# Redesigning a Minibinder for a STAS/SEC14 Domain-Containing Protein

Our target is a STAS/SEC14 domain-containing protein from Bacteroidota: MIEKLKTYEGNSLALEVIDGFTETDEKLALKFFQEKIDEGYDHVNVLVKLDELKISHSEVKALVEDAKWTLGNYGQIGNIAVVANSNILKALVSLDALFFERLRKGYEERYFDISQLDEALQFIAPNP

Our starting binder: NEEIERLEEVKEVVEEGIELTRRKIRRIRRKRRYYRRLLRRDPSPEVRENAREVDLYYLALEEYYKLLREFLREVERKLERLRQ

In silico complex, binder last:
Amino acid sequence: MIEKLKTYEGNSLALEVIDGFTETDEKLALKFFQEKIDEGYDHVNVLVKLDELKISHSEVKALVEDAKWTLGNYGQIGNIAVVANSNILKALVSLDALFFERLRKGYEERYFDISQLDEALQFIAPNP
Amino acid sequence: NEEIERLEEVKEVVEEGIELTRRKIRRIRRKRRYYRRLLRRDPSPEVRENAREVDLYYLALEEYYKLLREFLREVERKLERLRQ
């Protein structure tokens, strides 16, 4: 299940995944992102918070499919924050950031621990 | 043209990502074998959890590798169309 963690009036989107990440959740996240683009923003900062549930094989595949969408749309995405408690996601975010920050100059992809949620929300705050 | 140049840069970045991911997969395969052998001798909760984390990381790297290769094919196909 996916929900908005915070509502922004600017070019930011913060989402929370609860009890696993499914294909339906991916479609809903894409819809929320497209709504921001349709409002006229040329790029959107994104935060995805995953609950403390351990990641399963199926959730790894769903998150990789979300990364595929991100690769196809990187020119419309600003800063990316992944908030979780997972060494696997930390490693994947670190790997992904090395390559795609070269393509998204001025923007970053960062992993935040669950305890760093406030820092993550500041990292994706609407551009001034 | 600028789109061809941009896609050439994307291609180079993705190719580097593929190579780095492949090296990480080789390293994690060795760590996977180590933990599988260790589990037979020491099935403690700590070793089970470490083995599980290594297996999940290996799965994630394999899926990420497949993703990058599929994306590279998409970039190459678009470049081919633009160069006609």
């Amino acid at each position: 299940m996916i929900e908005k963690l915070k509502t922004y009036e600017g070019n930011s989107l913060a989402l929370e995944v609860i009890d696993g990440f499914t294909e339906t959740d991916e479609k809903l996240a894409l819809k929320f992102f497209q709504e921001k683009i349709d409002e006229g923003y040329d790029h959107v900062n994104v935060l995805v918070k995953l609950d403390e549930l351990k990641i399963s094989h199926s959730e790894v595949k769903a998150l990789v499919e979300d990364a595929k969408w991100t690769l196809g749309n990187y020119g419309q995405i600003g800063n990316i924050a992944v908030v979780a408690n997972s060494n696997i996601l930390k490693a994947l975010v670190s790997l992904d950031a090395l390559f795609f920050e070269r393509l998204r100059k001025g923007y970053e992809e960062r992993y935040f621990d669950i305890s760093q949620l406030d820092e993550a929300l500041q990292f994706i705050a609407p551009n001034p | 043209n600028e789109e061809i140049e941009r896609l050439e840069e994307v291609k180079e970045v993705v190719e580097e990502g593929i190579e780095l991911t492949r090296r990480k997969i080789r390293r994690i395969r060795r760590k996977r074998r180590y933990y599988r052998r260790l589990l037979r001798r020491d099935p403690s909760p700590e070793v089970r959890e470490n083995a599980r984390e290594v297996d999940l990381y290996y799965l994630a790297l394999e899926e990420y590798y497949k993703l990058l290769r599929e994306f590279l094919r998409e970039v190459e196909r678009k470049l081919e169309r633009l160069r006609q």

Every structure and outcome here comes from a computational model, so take them as plausible predictions that no experiment has checked.

## K24E and F71D

We compare each variant with the template, the best design so far. In the starting binder, Lys24 on the first helix rests against the target's Leu95, and Phe71 on the second against its Leu71. Making both acidic is predicted to be very harmful, and the model cannot place the binder reliably. Putting carboxylates beside leucines is probably costly, since they give up water with little in return.

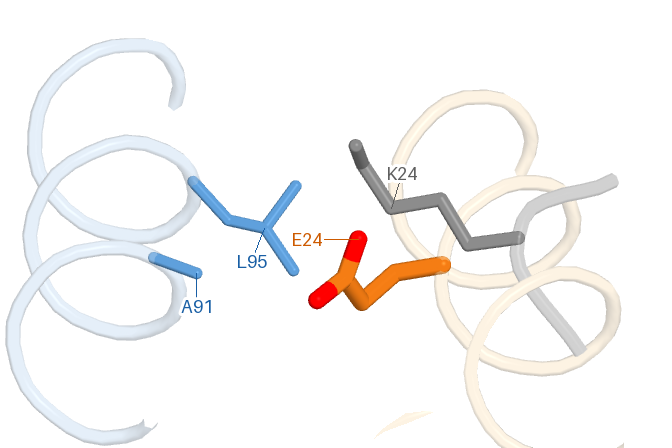
K24E near the target's Ala91 and Leu95, with the old side chain in gray, the new one in orange and target residues in blue. The close-ups each come from a single predicted structure, whose polar contacts are dashed; the text follows the consensus of the predictions, so the two can differ.

## K24M, R52W and F71W

Here the same two leucine contacts change, along with binder Arg52, which has no lasting partner on the target. We expect a weaker binder. No trustworthy complex emerges, so we cannot tell which substitution is responsible.

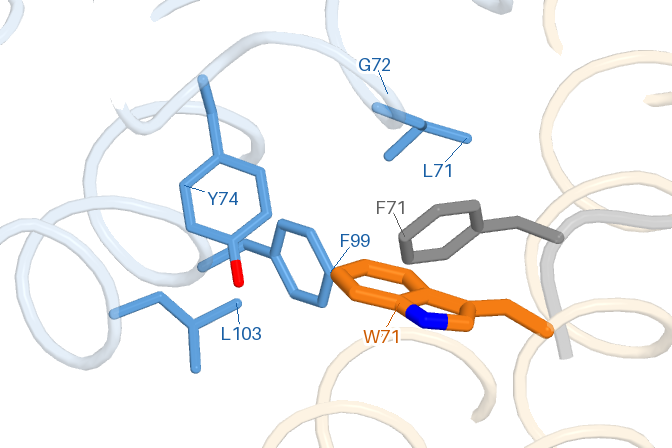
F71W with the target's Leu71, Gly72, Tyr74, Phe99 and Leu103.

## V13M and L68G

Binder Val13 nestles against the target's Phe99, Arg102 and Leu103, while Leu68 just grazes its Phe100. This variant is expected to bind much more weakly, and its position is uncertain. Methionine may fit the site poorly, or glycine may loosen the second helix.

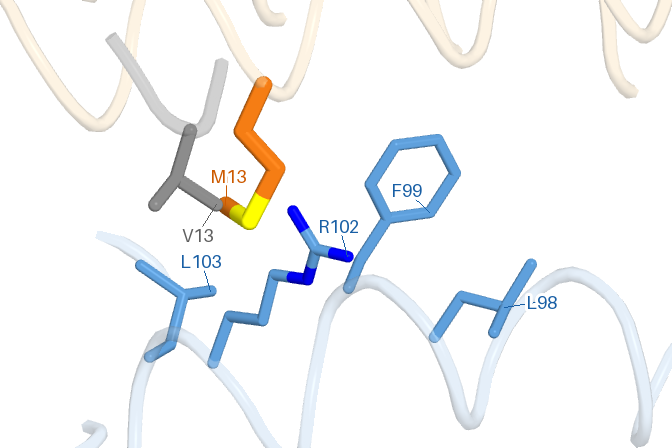
V13M among the target's Leu98, Phe99, Arg102 and Leu103.

## L68R and E70Q

Binder Leu68, at the edge of the target's Phe100, becomes arginine, and Glu70, which forms a salt bridge with the target's Lys68, becomes neutral. The prediction is that this is harmful. Without a dependable structure, we can only suspect the new charge near a nonpolar surface, the lost ion pair, or both.

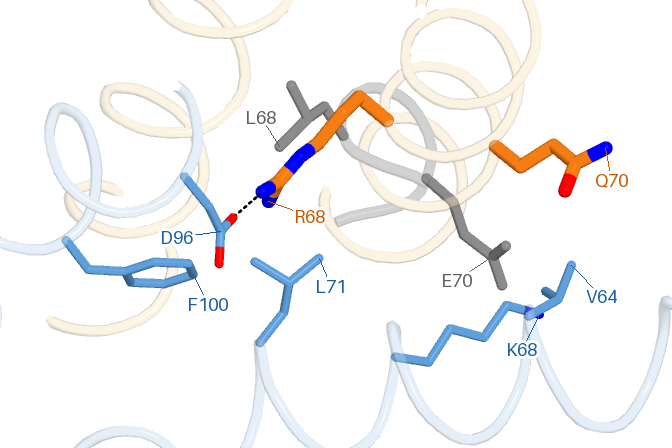
L68R and E70Q with the target's Val64, Lys68, Leu71, Asp96 and Phe100.

## V10F and Y57F

In the template, Val10 touches the target's Leu103 and Tyr57 lies on its Ala91. With phenylalanine at both, we expect weaker binding. The model settles on no clear arrangement. A ring may crowd position 10, though the missing hydroxyl at 57 could also matter.

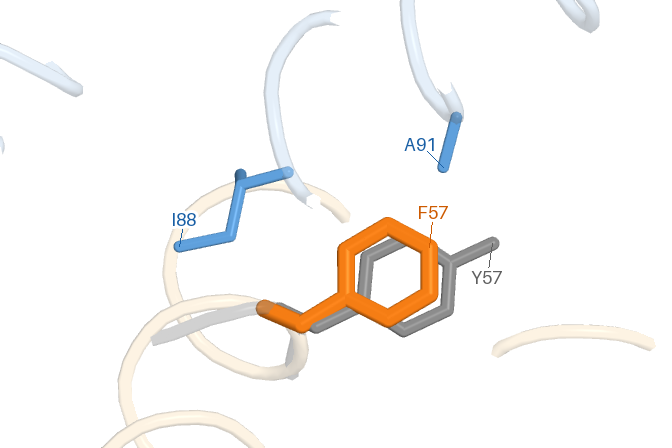
Y57F near the target's Ile88 and Ala91, with the variant overlaid on the earlier design's pose.

## L59M and E70Q

Binder Glu70, the partner of the target's Lys68, is neutralized again, now alongside a change at Leu59, which makes no regular target contact. A far weaker binder is expected, with no reliable docking. Glutamine is common to this setback and an earlier one, but we never see it alone.

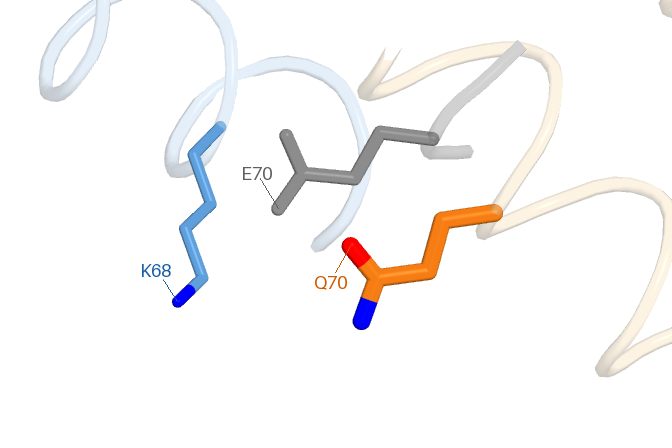
E70Q beside the target's Lys68.

## R52E and L67E

Binder Arg52 has no stable contact, whereas Leu67 packs against the target's Ala67 and Leu71. Turning both into glutamate is predicted to do severe harm. The complex is poorly defined, and a charge in the nonpolar contact at 67 is the likelier cause.

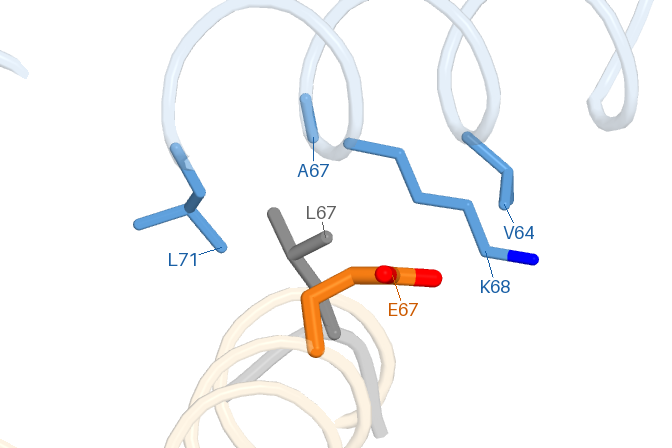
L67E with the target's Val64, Ala67, Lys68 and Leu71.

## L59Y and A60G

Now binder Leu59, still without a target partner, becomes tyrosine, and Ala60, which sits on the target's Leu92, loses its methyl group. The pair is predicted to be helpful, and becomes our template.

Tyr59 finds no steady partner either, and Gly60 only brushes Leu92. Farther along, binder Phe71, Glu74 and Val75 gain contacts with the target's Ala67, Lys68 and Leu71, respectively. Binder Val13 lets go of the target's Arg102, and the Glu70 salt bridge disappears, so that bridge seems dispensable here. Perhaps the helix settles differently, but the local contacts do not explain the gain.

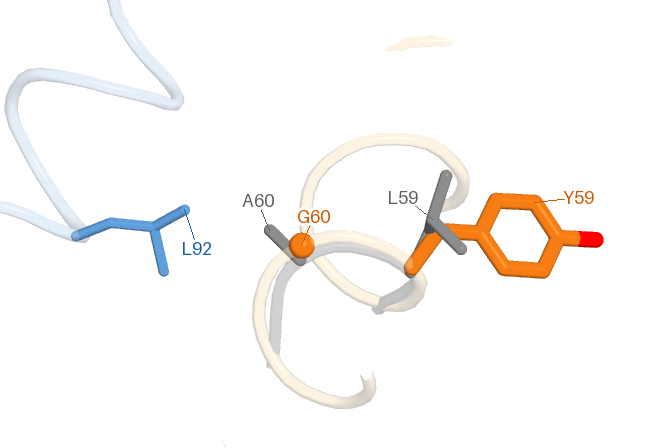
A60G and L59Y with the target's Leu92, the old binder overlaid on the new pose.

## R6V and Y64N

Binder Arg6 hydrogen-bonds to the target's Tyr74. Tyr64 both packs against the target's Leu95 and Asp96 and hydrogen-bonds to that aspartate. Shortening the two is predicted to be highly harmful, leaving no credible placement. Valine cannot make arginine's bond, and asparagine probably lacks tyrosine's reach and surface.

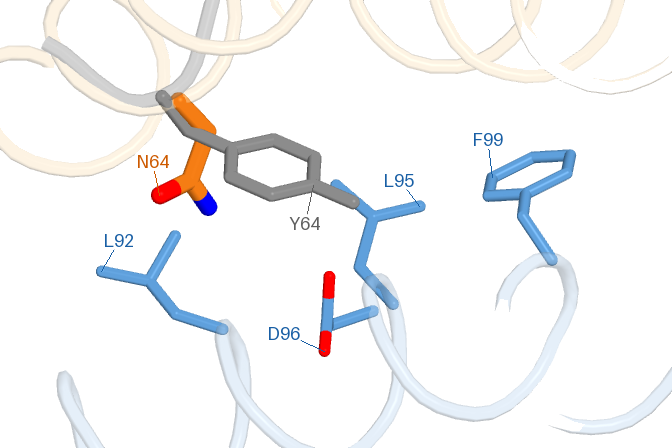
Y64N with the target's Leu92, Leu95, Asp96 and Phe99, the variant overlaid on the earlier design's pose.

## V13I and E63L

Binder Val13 currently touches the target's Phe99 and Leu103, and Glu63 has no consistent contact. With isoleucine and leucine in their places, we expect a much stronger binder, and we carry both forward.

Ile13 keeps those partners and reaches the target's Arg102, while Leu63 meets the target's Val60 and Leu63. Binder Tyr57, Leu61 and Lys66 pick up the target's Ile88, Leu92 and Val60, respectively, although Val10 loses a contact with its Tyr74. Burying more nonpolar surface on both helices is the likely benefit, but we cannot divide the credit.

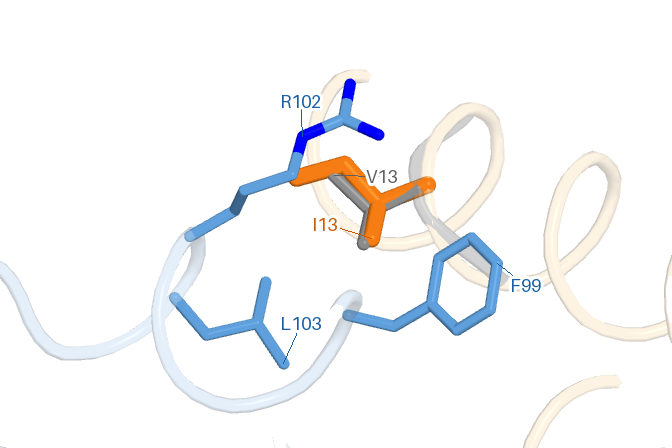
V13I against the target's Phe99, Arg102 and Leu103.

## R6L and I13V

This variant replaces binder Arg6, bonded to the target's Tyr74, and trims Ile13, which lies against its Phe99, Arg102 and Leu103. Predicted binding is far weaker, and the orientation is unresolved. Earlier templates docked with valine at 13, which casts suspicion on losing Arg6, though reduced packing may contribute.

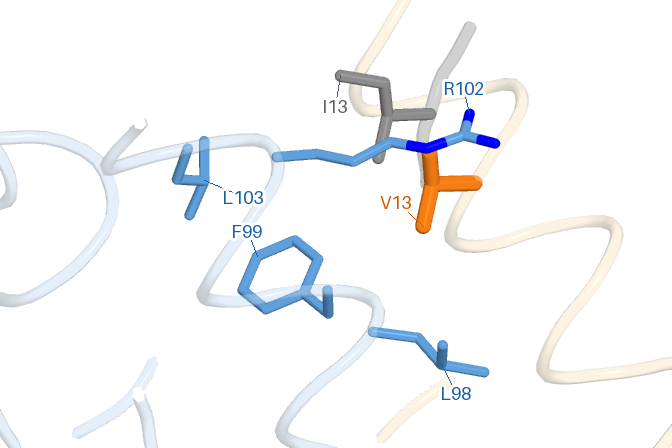
I13V among the target's Leu98, Phe99, Arg102 and Leu103.

## F71I and E74I

Binder Phe71 now covers the target's Thr70 and Leu71, and Glu74 also touches that leucine. Two isoleucines here are predicted to be very harmful. The model offers no firm complex. Being nonpolar is apparently not enough, perhaps because a short, branched side chain cannot stand in for a broad ring.

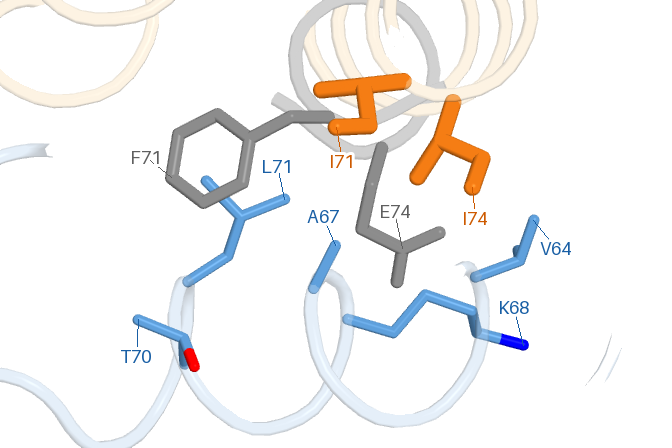
F71I and E74I with the target's Val64, Ala67, Lys68, Thr70 and Leu71.

## G17M and Y64A

Binder Gly17, which skims the target's Phe99, gains a side chain, while Tyr64 gives up the ring that engages its Leu95 and Asp96. The result is expected to be a far weaker binder, with no convincing fit. Losing the tyrosine's packing and hydrogen bond is a plausible cause, though methionine is not cleared.

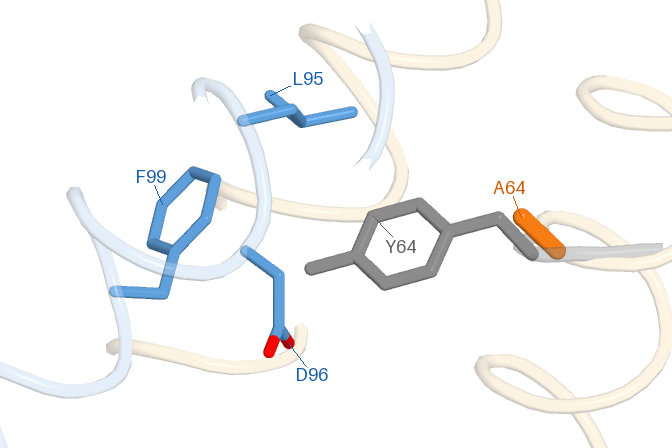
Y64A near the target's Leu95, Asp96 and Phe99.

## K24M and Y57I

Binder Lys24 leans on the target's Leu95, and Tyr57 spans its Ile88 and Ala91. These substitutions are predicted to cause substantial harm.

Met24 retains its leucine contact, but Ile57 hardly reaches Ile88 and leaves Ala91. Binder Leu61, Leu63 and Phe71 lose the target's Leu92, Val60 and Thr70, respectively, while Tyr64 gains Leu92. We can infer that the tyrosine at 57 helps seat the second helix.

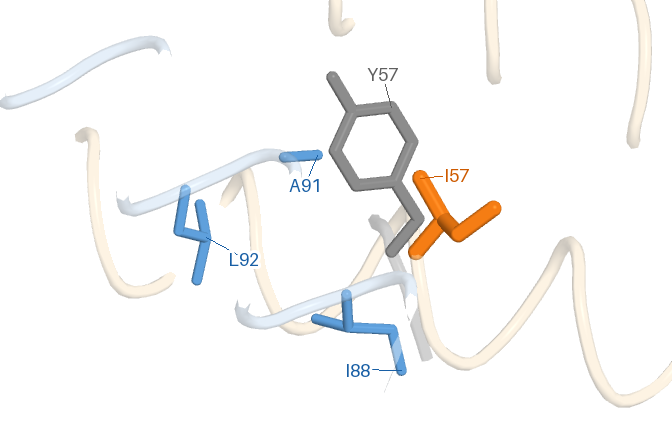
Y57I with the target's Ile88, Ala91 and Leu92.

## G60I and E74Y

Next, binder Gly60, in faint contact with the target's Leu92, and Glu74, against its Leu71, both grow. We expect a much weaker binder.

Ile60 touches the target's Ile55, Ile88 and Leu92, and Tyr74 keeps the Leu71 contact. Binder Tyr64 gains Leu92, but Leu61 loses it, and Lys66 and Phe71 part from the target's Val60 and Thr70. Bulk at 60 may wedge the helix out of place, so new local contacts need not mean a better fit.

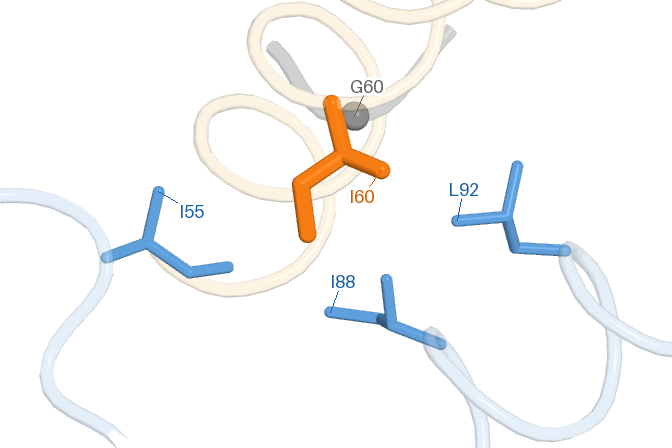
G60I among the target's Ile55, Ile88 and Leu92.

## L63M and F71W

Binder Leu63 sits against the target's Val60 and Leu63, and Phe71 against its Thr70 and Leu71. Methionine and tryptophan are predicted to be harmless but no real help, so the template stays.

Met63 keeps the same partners. Trp71 adds the target's Ala67, Phe100 and Leu103 and hydrogen-bonds to the Ala67 backbone, while binder Lys78 loses the target's Leu71. The richer contacts bring no evident gain. They do suggest that tryptophan fits, so its earlier setback may reflect its companion substitutions or the older template.

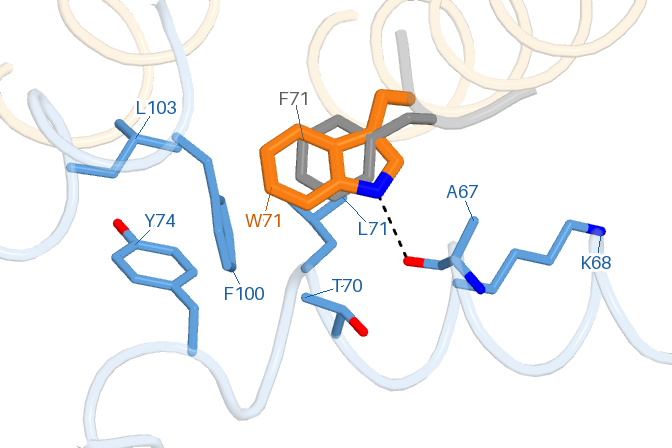
F71W with the target's Ala67, Lys68, Thr70, Leu71, Tyr74, Phe100 and Leu103.

## V14T, G17H and Y35W

On the binder's first helix, Val14 and Tyr35 have no persistent target contacts, and Gly17 lightly touches the target's Phe99. Changing all three is predicted to be helpful, and this variant becomes the template.

His17 packs against the target's Leu95, Leu98 and Phe99 and hydrogen-bonds to the Leu95 backbone. Binder Thr14 and Phe71 also meet Phe99, while Trp35 remains unengaged. Histidine plausibly fills empty space while satisfying a backbone polar group, though no variant isolates it.

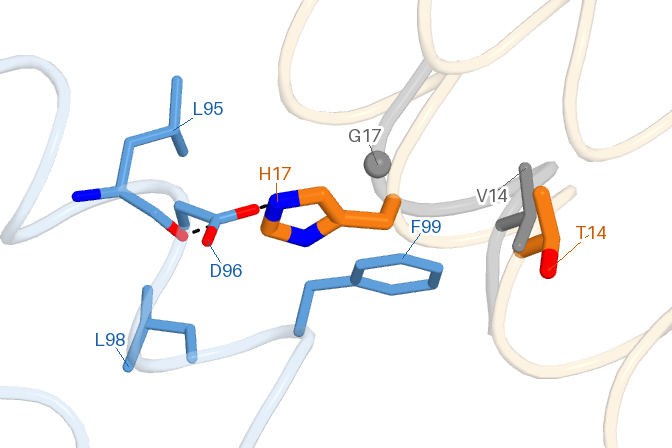
G17H and V14T with the target's Leu95, Asp96, Leu98 and Phe99.

## I13A, Y57E and Y64K

Binder Ile13 contacts the target's Phe99, Arg102 and Leu103; Tyr57 its Ile88, Ala91 and Leu92; and Tyr64 its Leu95 and Asp96. Replacing all three is predicted to be severely harmful, and the binder has no assured position. Lysine could in principle pair with Asp96, but that probably cannot repay so much lost packing.

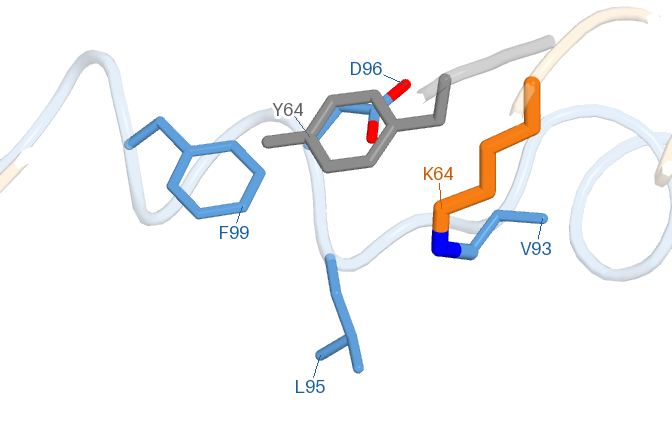
Y64K with the target's Val93, Leu95, Asp96 and Phe99.

## What this target wants

The best design overall carries V13I, V14T, G17H, Y35W, L59Y, A60G and E63L. It is expected to be a much stronger binder than the start, and its modelled interface is confident.

Its sequence: NEEIERLEEVKEITEEHIELTRRKIRRIRRKRRYWRRLLRRDPSPEVRENAREVDLYYYGLELYYKLLREFLREVERKLERLRQ

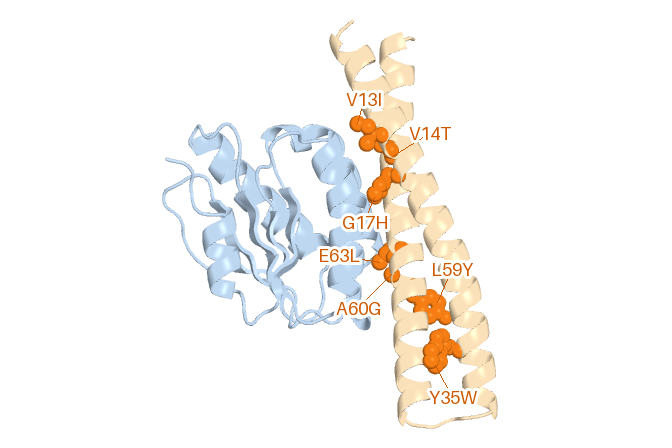
The whole final complex, with the target in pale blue, the binder in pale orange and side chains that differ from the start as orange spheres.

The predictions favor two helices covering a largely nonpolar, helical surface. On the binder's first helix, they favor isoleucine at 13, with threonine at 14 and histidine at 17, gathered around the target's Phe99. Binder Arg6 and Glu16 supply polar links to the target's Tyr74 and Arg102.

On the second helix, they favor tyrosine at 57 over the target's Ile88, Ala91 and Leu92, and tyrosine at 64 for packing plus a hydrogen bond to its Asp96. Position 60 seems best kept tiny. Leucine or methionine suits 63, leucine suits 67, and a large aromatic suits 71, against the target's Leu71.

The predictions argue against charges in these nonpolar contacts, shrinking the aromatic residues, removing Arg6 and adding bulk at 60. Since every variant combines substitutions, each single-position preference remains an inference.